The target is a bacterial histidine phosphatase family protein.

Target sequence: MNNEKTIIILIRHGETMANRDGIFRGRKDFPLNKNGILQAQQLAEHIAKKFSLDAIYSGPLSRTTETAAPVAEKFNIPLQIEPRLNNISLGSWEGVPYSEIERKYPEQYHLWLTEPEKLRIPDGETLADVRIRSVESVDESVRKHTGQTIALVSHRAVIKPLIAGLIGLPAPYFWKIHIDNAAYCIIYHNLERGFEIYQSNINSYLGQFVVEEGG

Starting minibinder sequence: MKYEDMTPKQQRQLELLRRELLVRAALALLMTDEEFEAETASLNRSPEERRARIREAVEEARKSKDPKIRAEVERLGAEYFAELDELEAS

Backbone model:
């Protein structure tokens, strides 16, 4: 390996109806809504003006592939699927409105709102599980793409533990990091400094935002 | 799985997915929010059903009063069906 700087553009997928309507998502496959489609187009136009791009990877769910596709088109590069960027599994909470979980599991819902790093949902992943697999993926990617610029399209519940893992943030971190739908962060890597958060939550090209109040 | 590790058929399937997503994004501009939500409500459509719906939607777009949207949807639709033909031939 050499000491060349690798640039990672870390992108949250665009808006879905589940974001707008306050529904837990996990691995349930909610596609982009119309606003999310427009966000992905705005993102692609912006990225094309700001960066060269050597590769783009997406988690497998349609909301991430739909966000990644217009970016890949702008650079005429293949869209690649990276399963380790898939969303956190939330087990039986997947597809359930926040208000229903609050009613049925008030203590677990409170934990989600305050210390989600401690939350255990049967048949689901923890944020620590997600951190481990996403960091492994990024470590591999910087070795493969040394000195290049790559994009990774994923989910809020992957991006936050990934950032925490890359720069050593202890829990609680989840609600202390913010990223909007179709916004991105710039992460640098080289052998001397390791990972560096250069900018976070870049969203200047987006028009309309959903304010996600319940999680 | 990385792109370069895929078979040529797997690479074509991924290219077809990319083309499908671009066509759907262009068609979204012709729809109300309610129409688009109805269009995407089912996550259980078979590949054959999705292809049939894309064909119908491209035909509907030919009736759009906006010539820029007509041209964009026609171009993206043609690219999608050309890629589909190549996949089926492989």
């Amino acid at each position: 390996m050499n000491n060349e700087k690798t640039i990672i553009i870390l992108i949250r997928h665009g808006e879905t109806m589940a974001n707008r309507d306050g529904i837990f998502r996990g691995r349930k496959d909610f596609p982009l809504n119309k606003n999310g489609i427009l966000q992905a187009q705005q993102l692609a136009e912006h990225i094309a003006k700001k960066f060269s791009l050597d590769a783009i990877y997406s988690g497998p769910l349609s909301r991430t592939t739909e966000t990644a596709a217009p970016v890949a088109e702008k650079f005429n590069i293949p869209l690649q699927i990276e399963p380790r960027l898939n969303n956190i599994s939330l087990g039986s909470w997947e597809g359930v409105p926040y208000s229903e979980i609050e009613r049925k599991y008030p203590e677990q819902y409170h934990l989600w709102l305050t210390e989600p790093e401690k939350l255990r949902i049967p048949d689901g992943e923890t944020l620590a599980d997600v951190r481990i697999r996403s960091v492994e993926s990024v470590d591999e990617s910087v070795r493969k793409h040394t000195g290049q610029t790559i994009a990774l399209v994923s989910h809020r519940a992957v991006i936050k533990p990934l950032i925490a893992g890359l720069i050593g943030l202890p829990a609680p971190y989840f609600w202390k990091i913010h990223i909007d739908n179709a916004a991105y962060c710039i992460i640098y890597h080289n052998l001397e400094r390791g990972f560096e958060i250069y900018q976070s939550n870049i969203n200047s090209y987006l028009g309309q935002f959903v304010v996600e109040e319940g999680g | 799985m990385k792109y370069e590790d895929m078979t040529p058929k797997q690479q074509r399937q991924l290219e077809l997915l990319r083309r499908e997503l671009l066509v759907r994004a262009a068609l979204a501009l012709l729809m109300t929010d309610e129409e688009f939500e109805a269009e995407t409500a089912s996550l259980n459509r078979s590949p054959e059903e999705r292809r049939a719906r894309i064909r119908e939607a491209v035909e509907e777009a030919r009736k759009s009063k906006d010539p820029k949207i007509r041209a964009e949807v026609e171009r993206l639709g043609a690219e999608y069906f050309a890629e589909l033909d190549e996949l089926e031939a492989s």

All structures, and all gains, losses and neutral effects described here, are computational estimates rather than measurements.

With Y to Q at position 3 of the binder, predicted binding comes out weaker than for the template, the best design so far, which here is the starting sequence. Y3 sits in a loop, rests against the target's P78 and Q80, and makes a backbone hydrogen bond to Q80. The variant cannot be placed reliably on the target. Glutamine could still offer that backbone bond, so the likely loss is the broad aromatic surface. Y3 stays.

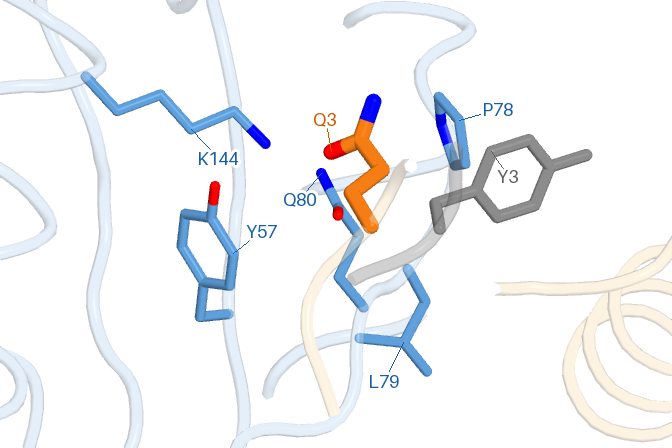
Y to Q at position 3 near target P78 and Q80, with the variant laid onto the earlier design's pose, the old side chain gray, the new one orange and target residues blue. The close-ups each come from a single predicted structure, whose polar contacts are dashed; a bond that most other predictions lack is treated as absent in the text.

Changing L to R at position 14 is predicted to destabilize the complex. L14, in the binder's first helix, lies against the target's L79 and I81. Arginine yields no dependable pose, but a charge is plausibly a poor partner for these hydrophobic side chains. The template keeps L14.

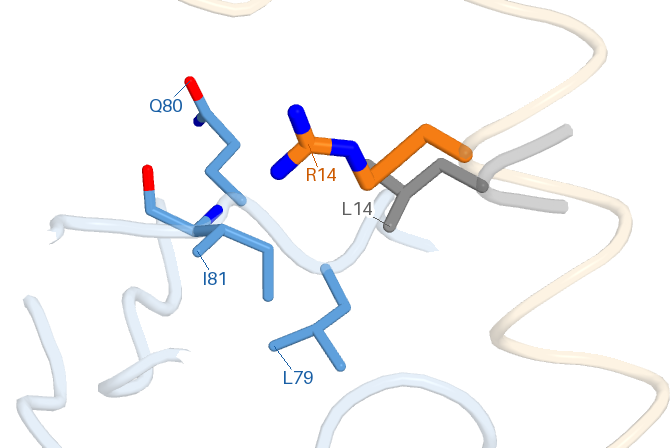
L to R at position 14, with target L79, Q80 and I81.

Predicted affinity is maintained following D to S at position 33, in the second helix. Both side chains only graze the target's K34. Elsewhere, binder L22 gains contact with target A69, and binder A25 and A28 with target I37, while binder R19 loses its salt bridge to target E73. These shifts may offset one another, and the mutation is not kept.

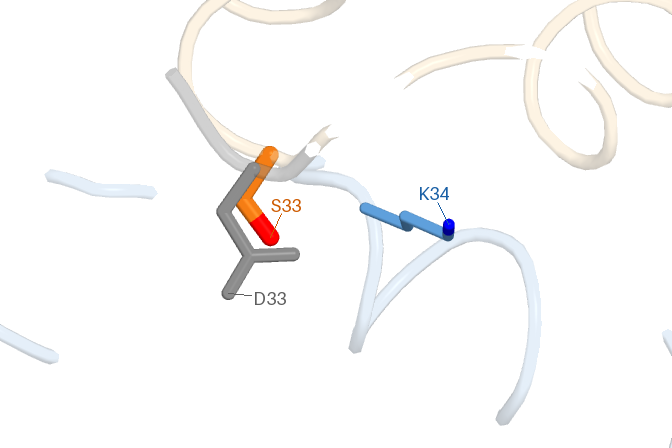
D to S at position 33, with target K34.

A variant with L to F at position 43 is computed to be roughly equivalent to the template. In this binder loop, leucine touches the target's D29 and P31, whereas phenylalanine meets S62 instead. The ring seems to trade one resting place for another, so L43 remains.

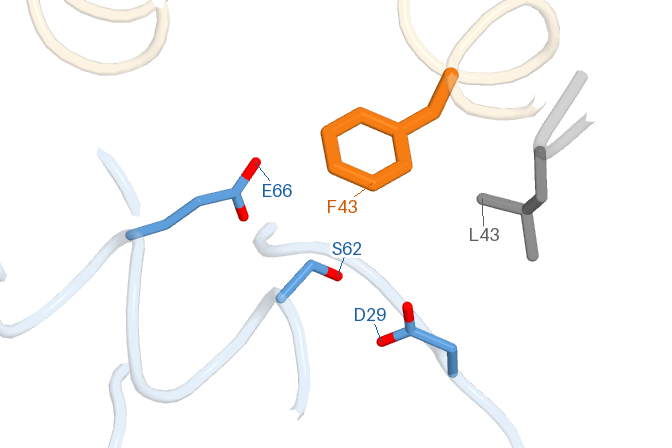
L to F at position 43 near target D29, S62 and E66, with the old binder laid onto the new pose.

Following R to Q at position 18, the modelled complex is more stable. R18, in the first helix, forms a salt bridge with the target's E73. Q18 instead hydrogen bonds to the backbone of target I77 and L79. An amide can both donate and accept hydrogen bonds, which probably suits this exposed backbone. Target E73 also finds a new partner in binder R75, while binder D33 pairs with target K34 and binder L22 reaches target A69. This variant becomes the template.

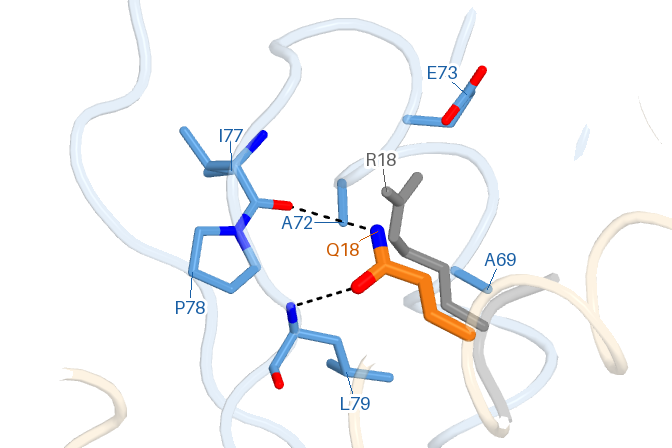
R to Q at position 18, with target E73, I77, P78 and L79.

For D to W at position 33, the prediction is a large decrease in binding. In the current template D33 has a salt bridge to the target's K34, and with tryptophan no convincing pose emerges. Serine was tolerated here, although before that bridge had formed, so bulk may matter as well as the missing charge. D33 is retained.

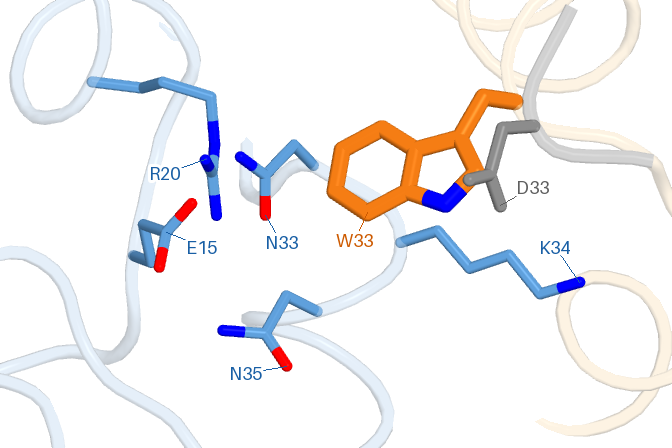
D to W at position 33, with target R20, N33 and K34.

With L to I at position 21, predicted binding comes out much stronger than for the template. Both residues sit in the first helix against the target's T65, E66 and A69, and binder Q18 actually loses its bond to the backbone of target I77. The contacts therefore do not explain the gain. Isoleucine branches closer to the backbone and may simply fit this surface more snugly. I21 is carried forward.

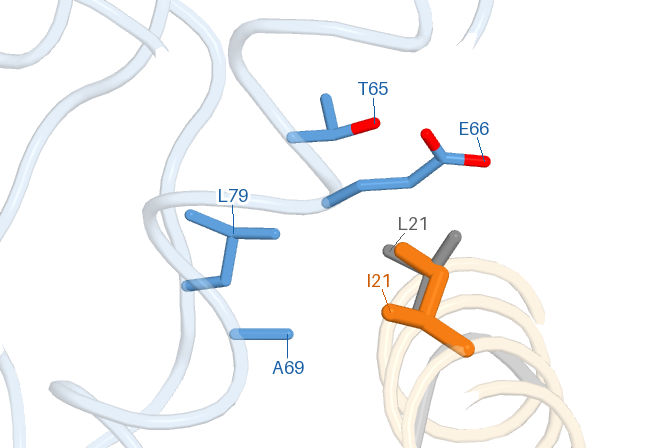
L to I at position 21, with target T65, E66 and A69.

Changing Q to D at position 18 is predicted to destabilize the complex severely. Q18 hydrogen bonds to the backbone of the target's L79, while the aspartate variant has no trustworthy pose. Aspartate is shorter, cannot donate a hydrogen bond to a backbone carbonyl, and would bring negative charge near target E73. Any of these could contribute, and Q18 stays.

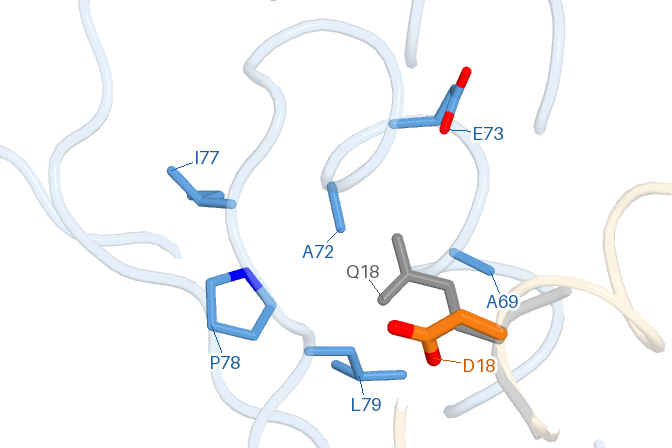
Q to D at position 18, with target E73, I77 and L79.

Predicted affinity decreases following I to N at position 21. Asparagine still touches the target's T65, E66 and A69, but its neighbors shift. Binder Q18 leaves the backbone of target L79 for A69 and E73, binder L14 loses target L79, and binder L22 loses target P70. A polar side chain of similar size apparently seats the helix less well than a hydrophobic one. The template is unchanged.

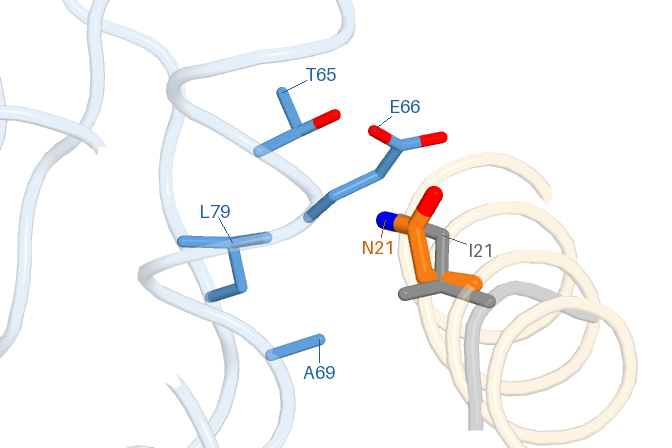
I to N at position 21, with target T65, E66 and A69.

A variant with F to H at position 36 is computed to bind more strongly than the template. F36, in the second helix, lies against the target's N33, K34 and I37. Histidine keeps N33 and K34, gives up I37, and adds a hydrogen bond to the backbone of target L32. A smaller ring that can hydrogen bond may suit this partly polar spot. Binder T40 also gains contact with target P31, although the salt bridges from binder R24 to target E66 and from binder D33 to target K34 disappear. H36 joins the template.

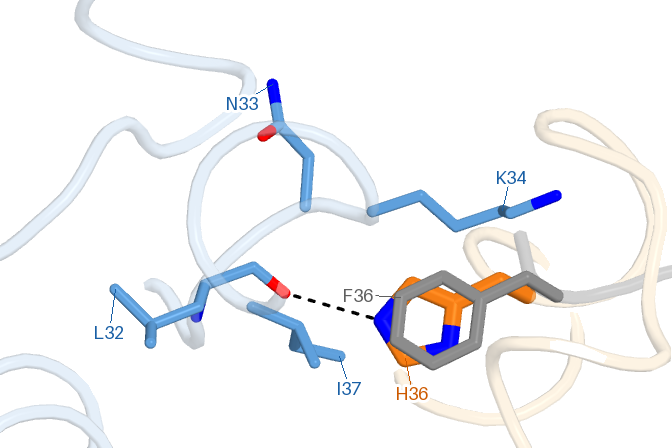
F to H at position 36, with target L32, N33, K34 and I37.

Following I to Y at position 21, the modelled complex is far less stable. Tyrosine keeps the target's T65 but exchanges E66 and A69 for L79 and I81. Further away, binder H36 loses its packing against target N33 and K34, and binder L29 moves from target L38 to I37. The ring is probably too large for the space isoleucine fills, and displaces the binder. I21 is kept.

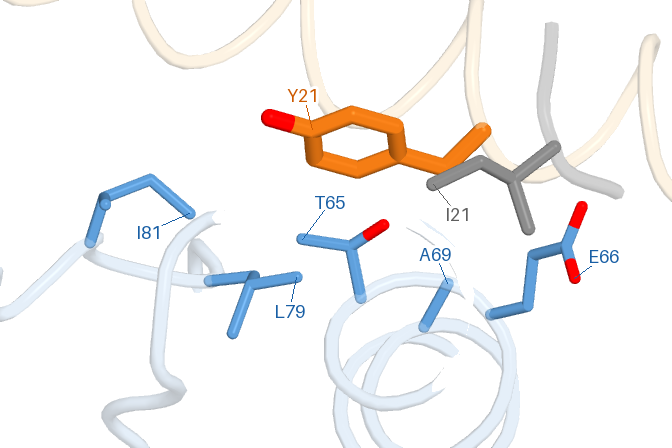
I to Y at position 21, with target T65, E66, A69, L79 and I81.

For L to F at position 14 together with L to H at position 29, the prediction is a large decrease in binding. Both lie in the first helix. L14 touches the target's L79, and F14 extends this to Q80 and I81. L29 rests on target L38, whereas H29 hydrogen bonds to target Q41. Binder R24 also regains its salt bridge to target E66. These added contacts do not account for the loss, and neither mutation can be blamed alone. Both are dropped.

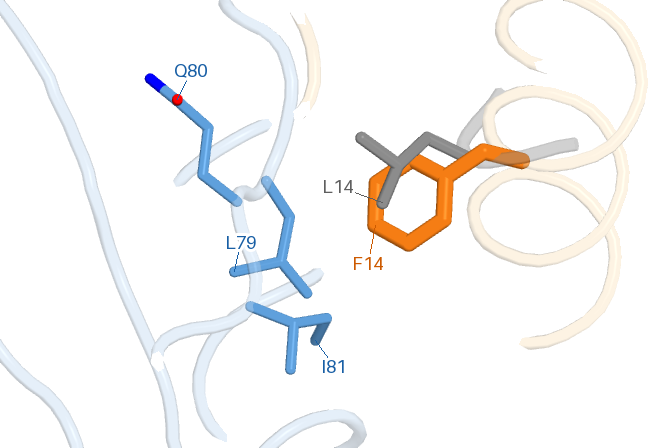
L to F at position 14, one mutation of the pair, with target L79, Q80 and I81.

With E to R at position 15, predicted binding comes out about equal to the template. Neither side chain makes lasting contact with the target from this site in the first helix, which probably explains why reversing the charge matters so little. Binder L43 loses touch with target P31 at no evident cost. E15 remains.

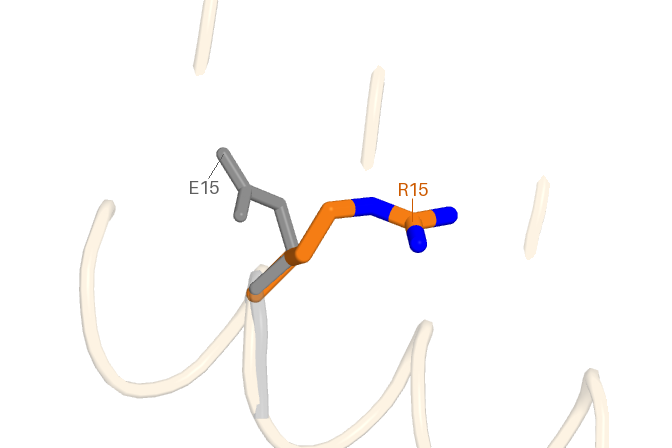
E to R at position 15, with no target residue close enough to draw.

Changing K to Y at position 2 along with E to F at position 37 is predicted to stabilize the complex. In the opening loop, K2 touches the target's K144, while Y2 lies against Y57, E140 and K144 and hydrogen bonds to E140. In the second helix, E37 hardly reaches target M17, while F37 nestles against M17, F30 and P31. Each ring plausibly covers surface that the charged residue used poorly, but their separate effects are unknown. Binder Q18 also regains the backbone of target I77 and settles against P78 and L79. Meanwhile binder L14 loses target L79, binder L29 loses target L38, and binder H36 loses its bond to target L32. Both mutations enter the template.

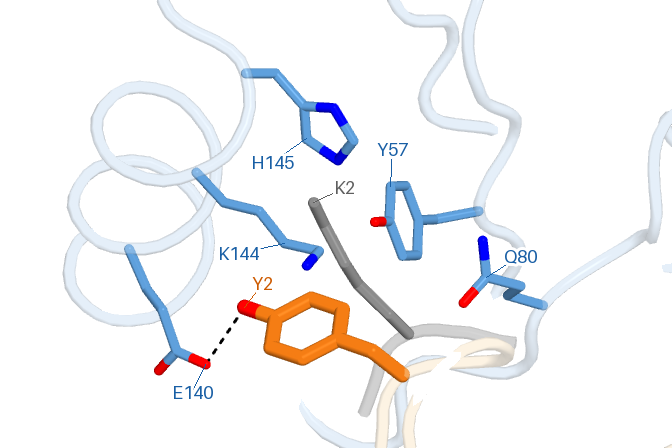
K to Y at position 2, one mutation of the pair, with target Y57, E140 and K144.

Predicted affinity is maintained following M to L at position 1. Either residue only brushes the target's Q80 from the tip of the chain, so there seems to be little to gain or lose. M1 stays.

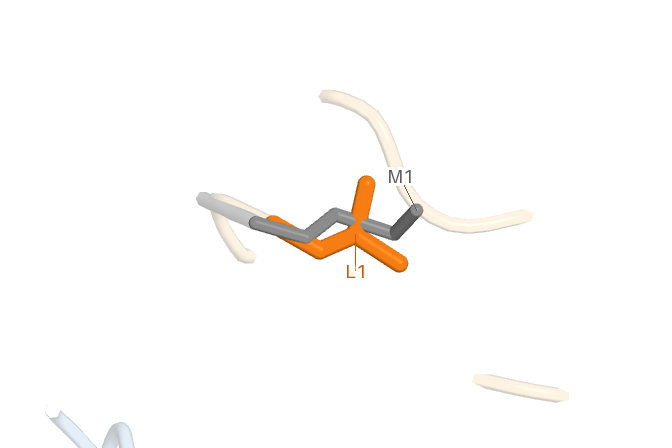
M to L at position 1, with no target residue close enough to draw.

A variant with L to T at position 22 is computed to bind more weakly than the template. From the first helix, L22 spans the target's A69, P70 and E73. Threonine reaches only E73, to which it hydrogen bonds. Target E73 also loses its salt bridge with binder R75, though it is no longer close to the like charge of binder E79. The new hydrogen bond apparently does not repay the lost packing and ion pair. L22 is retained.

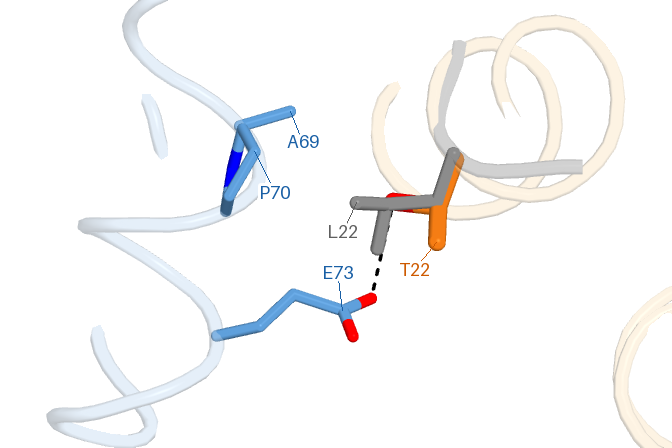
L to T at position 22, with target A69, P70 and E73.

The best design overall carries Y2, Q18, I21, H36 and F37. It is predicted to bind far better than the starting design, with a confidently modelled interface.

Final sequence: MYYEDMTPKQQRQLELLQREILVRAALALLMTDEEHFAETASLNRSPEERRARIREAVEEARKSKDPKIRAEVERLGAEYFAELDELEAS

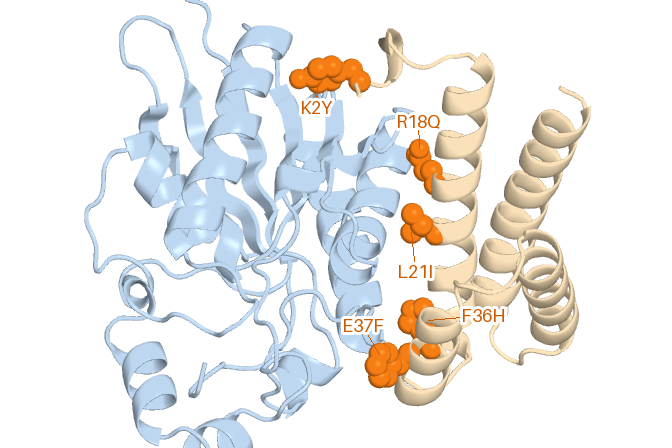
The final complex, with the target pale blue, the binder pale orange and the side chains that differ from the start as orange spheres.

On this target, the predictions favor a first helix with compact hydrophobic residues against the target's T65 to E73 stretch: isoleucine at binder position 21 and leucine at 22. Beside them, they favor glutamine at 18, bonding to the backbone of target I77 and L79. In the opening loop they favor tyrosine at 3, on target P78 and Q80. Aromatic residues at 2 and 37 are favored as a pair, covering target Y57, E140 and K144 at one site and M17, F30 and P31 at the other.

Histidine is favored over phenylalanine at 36, though its partners shift, and it ends up against target P31 and hydrogen bonded to E66. In the final model, salt bridges join binder E4, D33 and R75 to target K144, R20 and E73, respectively. Binder positions 1, 15 and 43 appear tolerant of the substitutions tried.

The predictions argue against glutamine at 3, arginine at 14, aspartate at 18, asparagine or tyrosine at 21, threonine at 22, tryptophan at 33, and the combination of F14 with H29.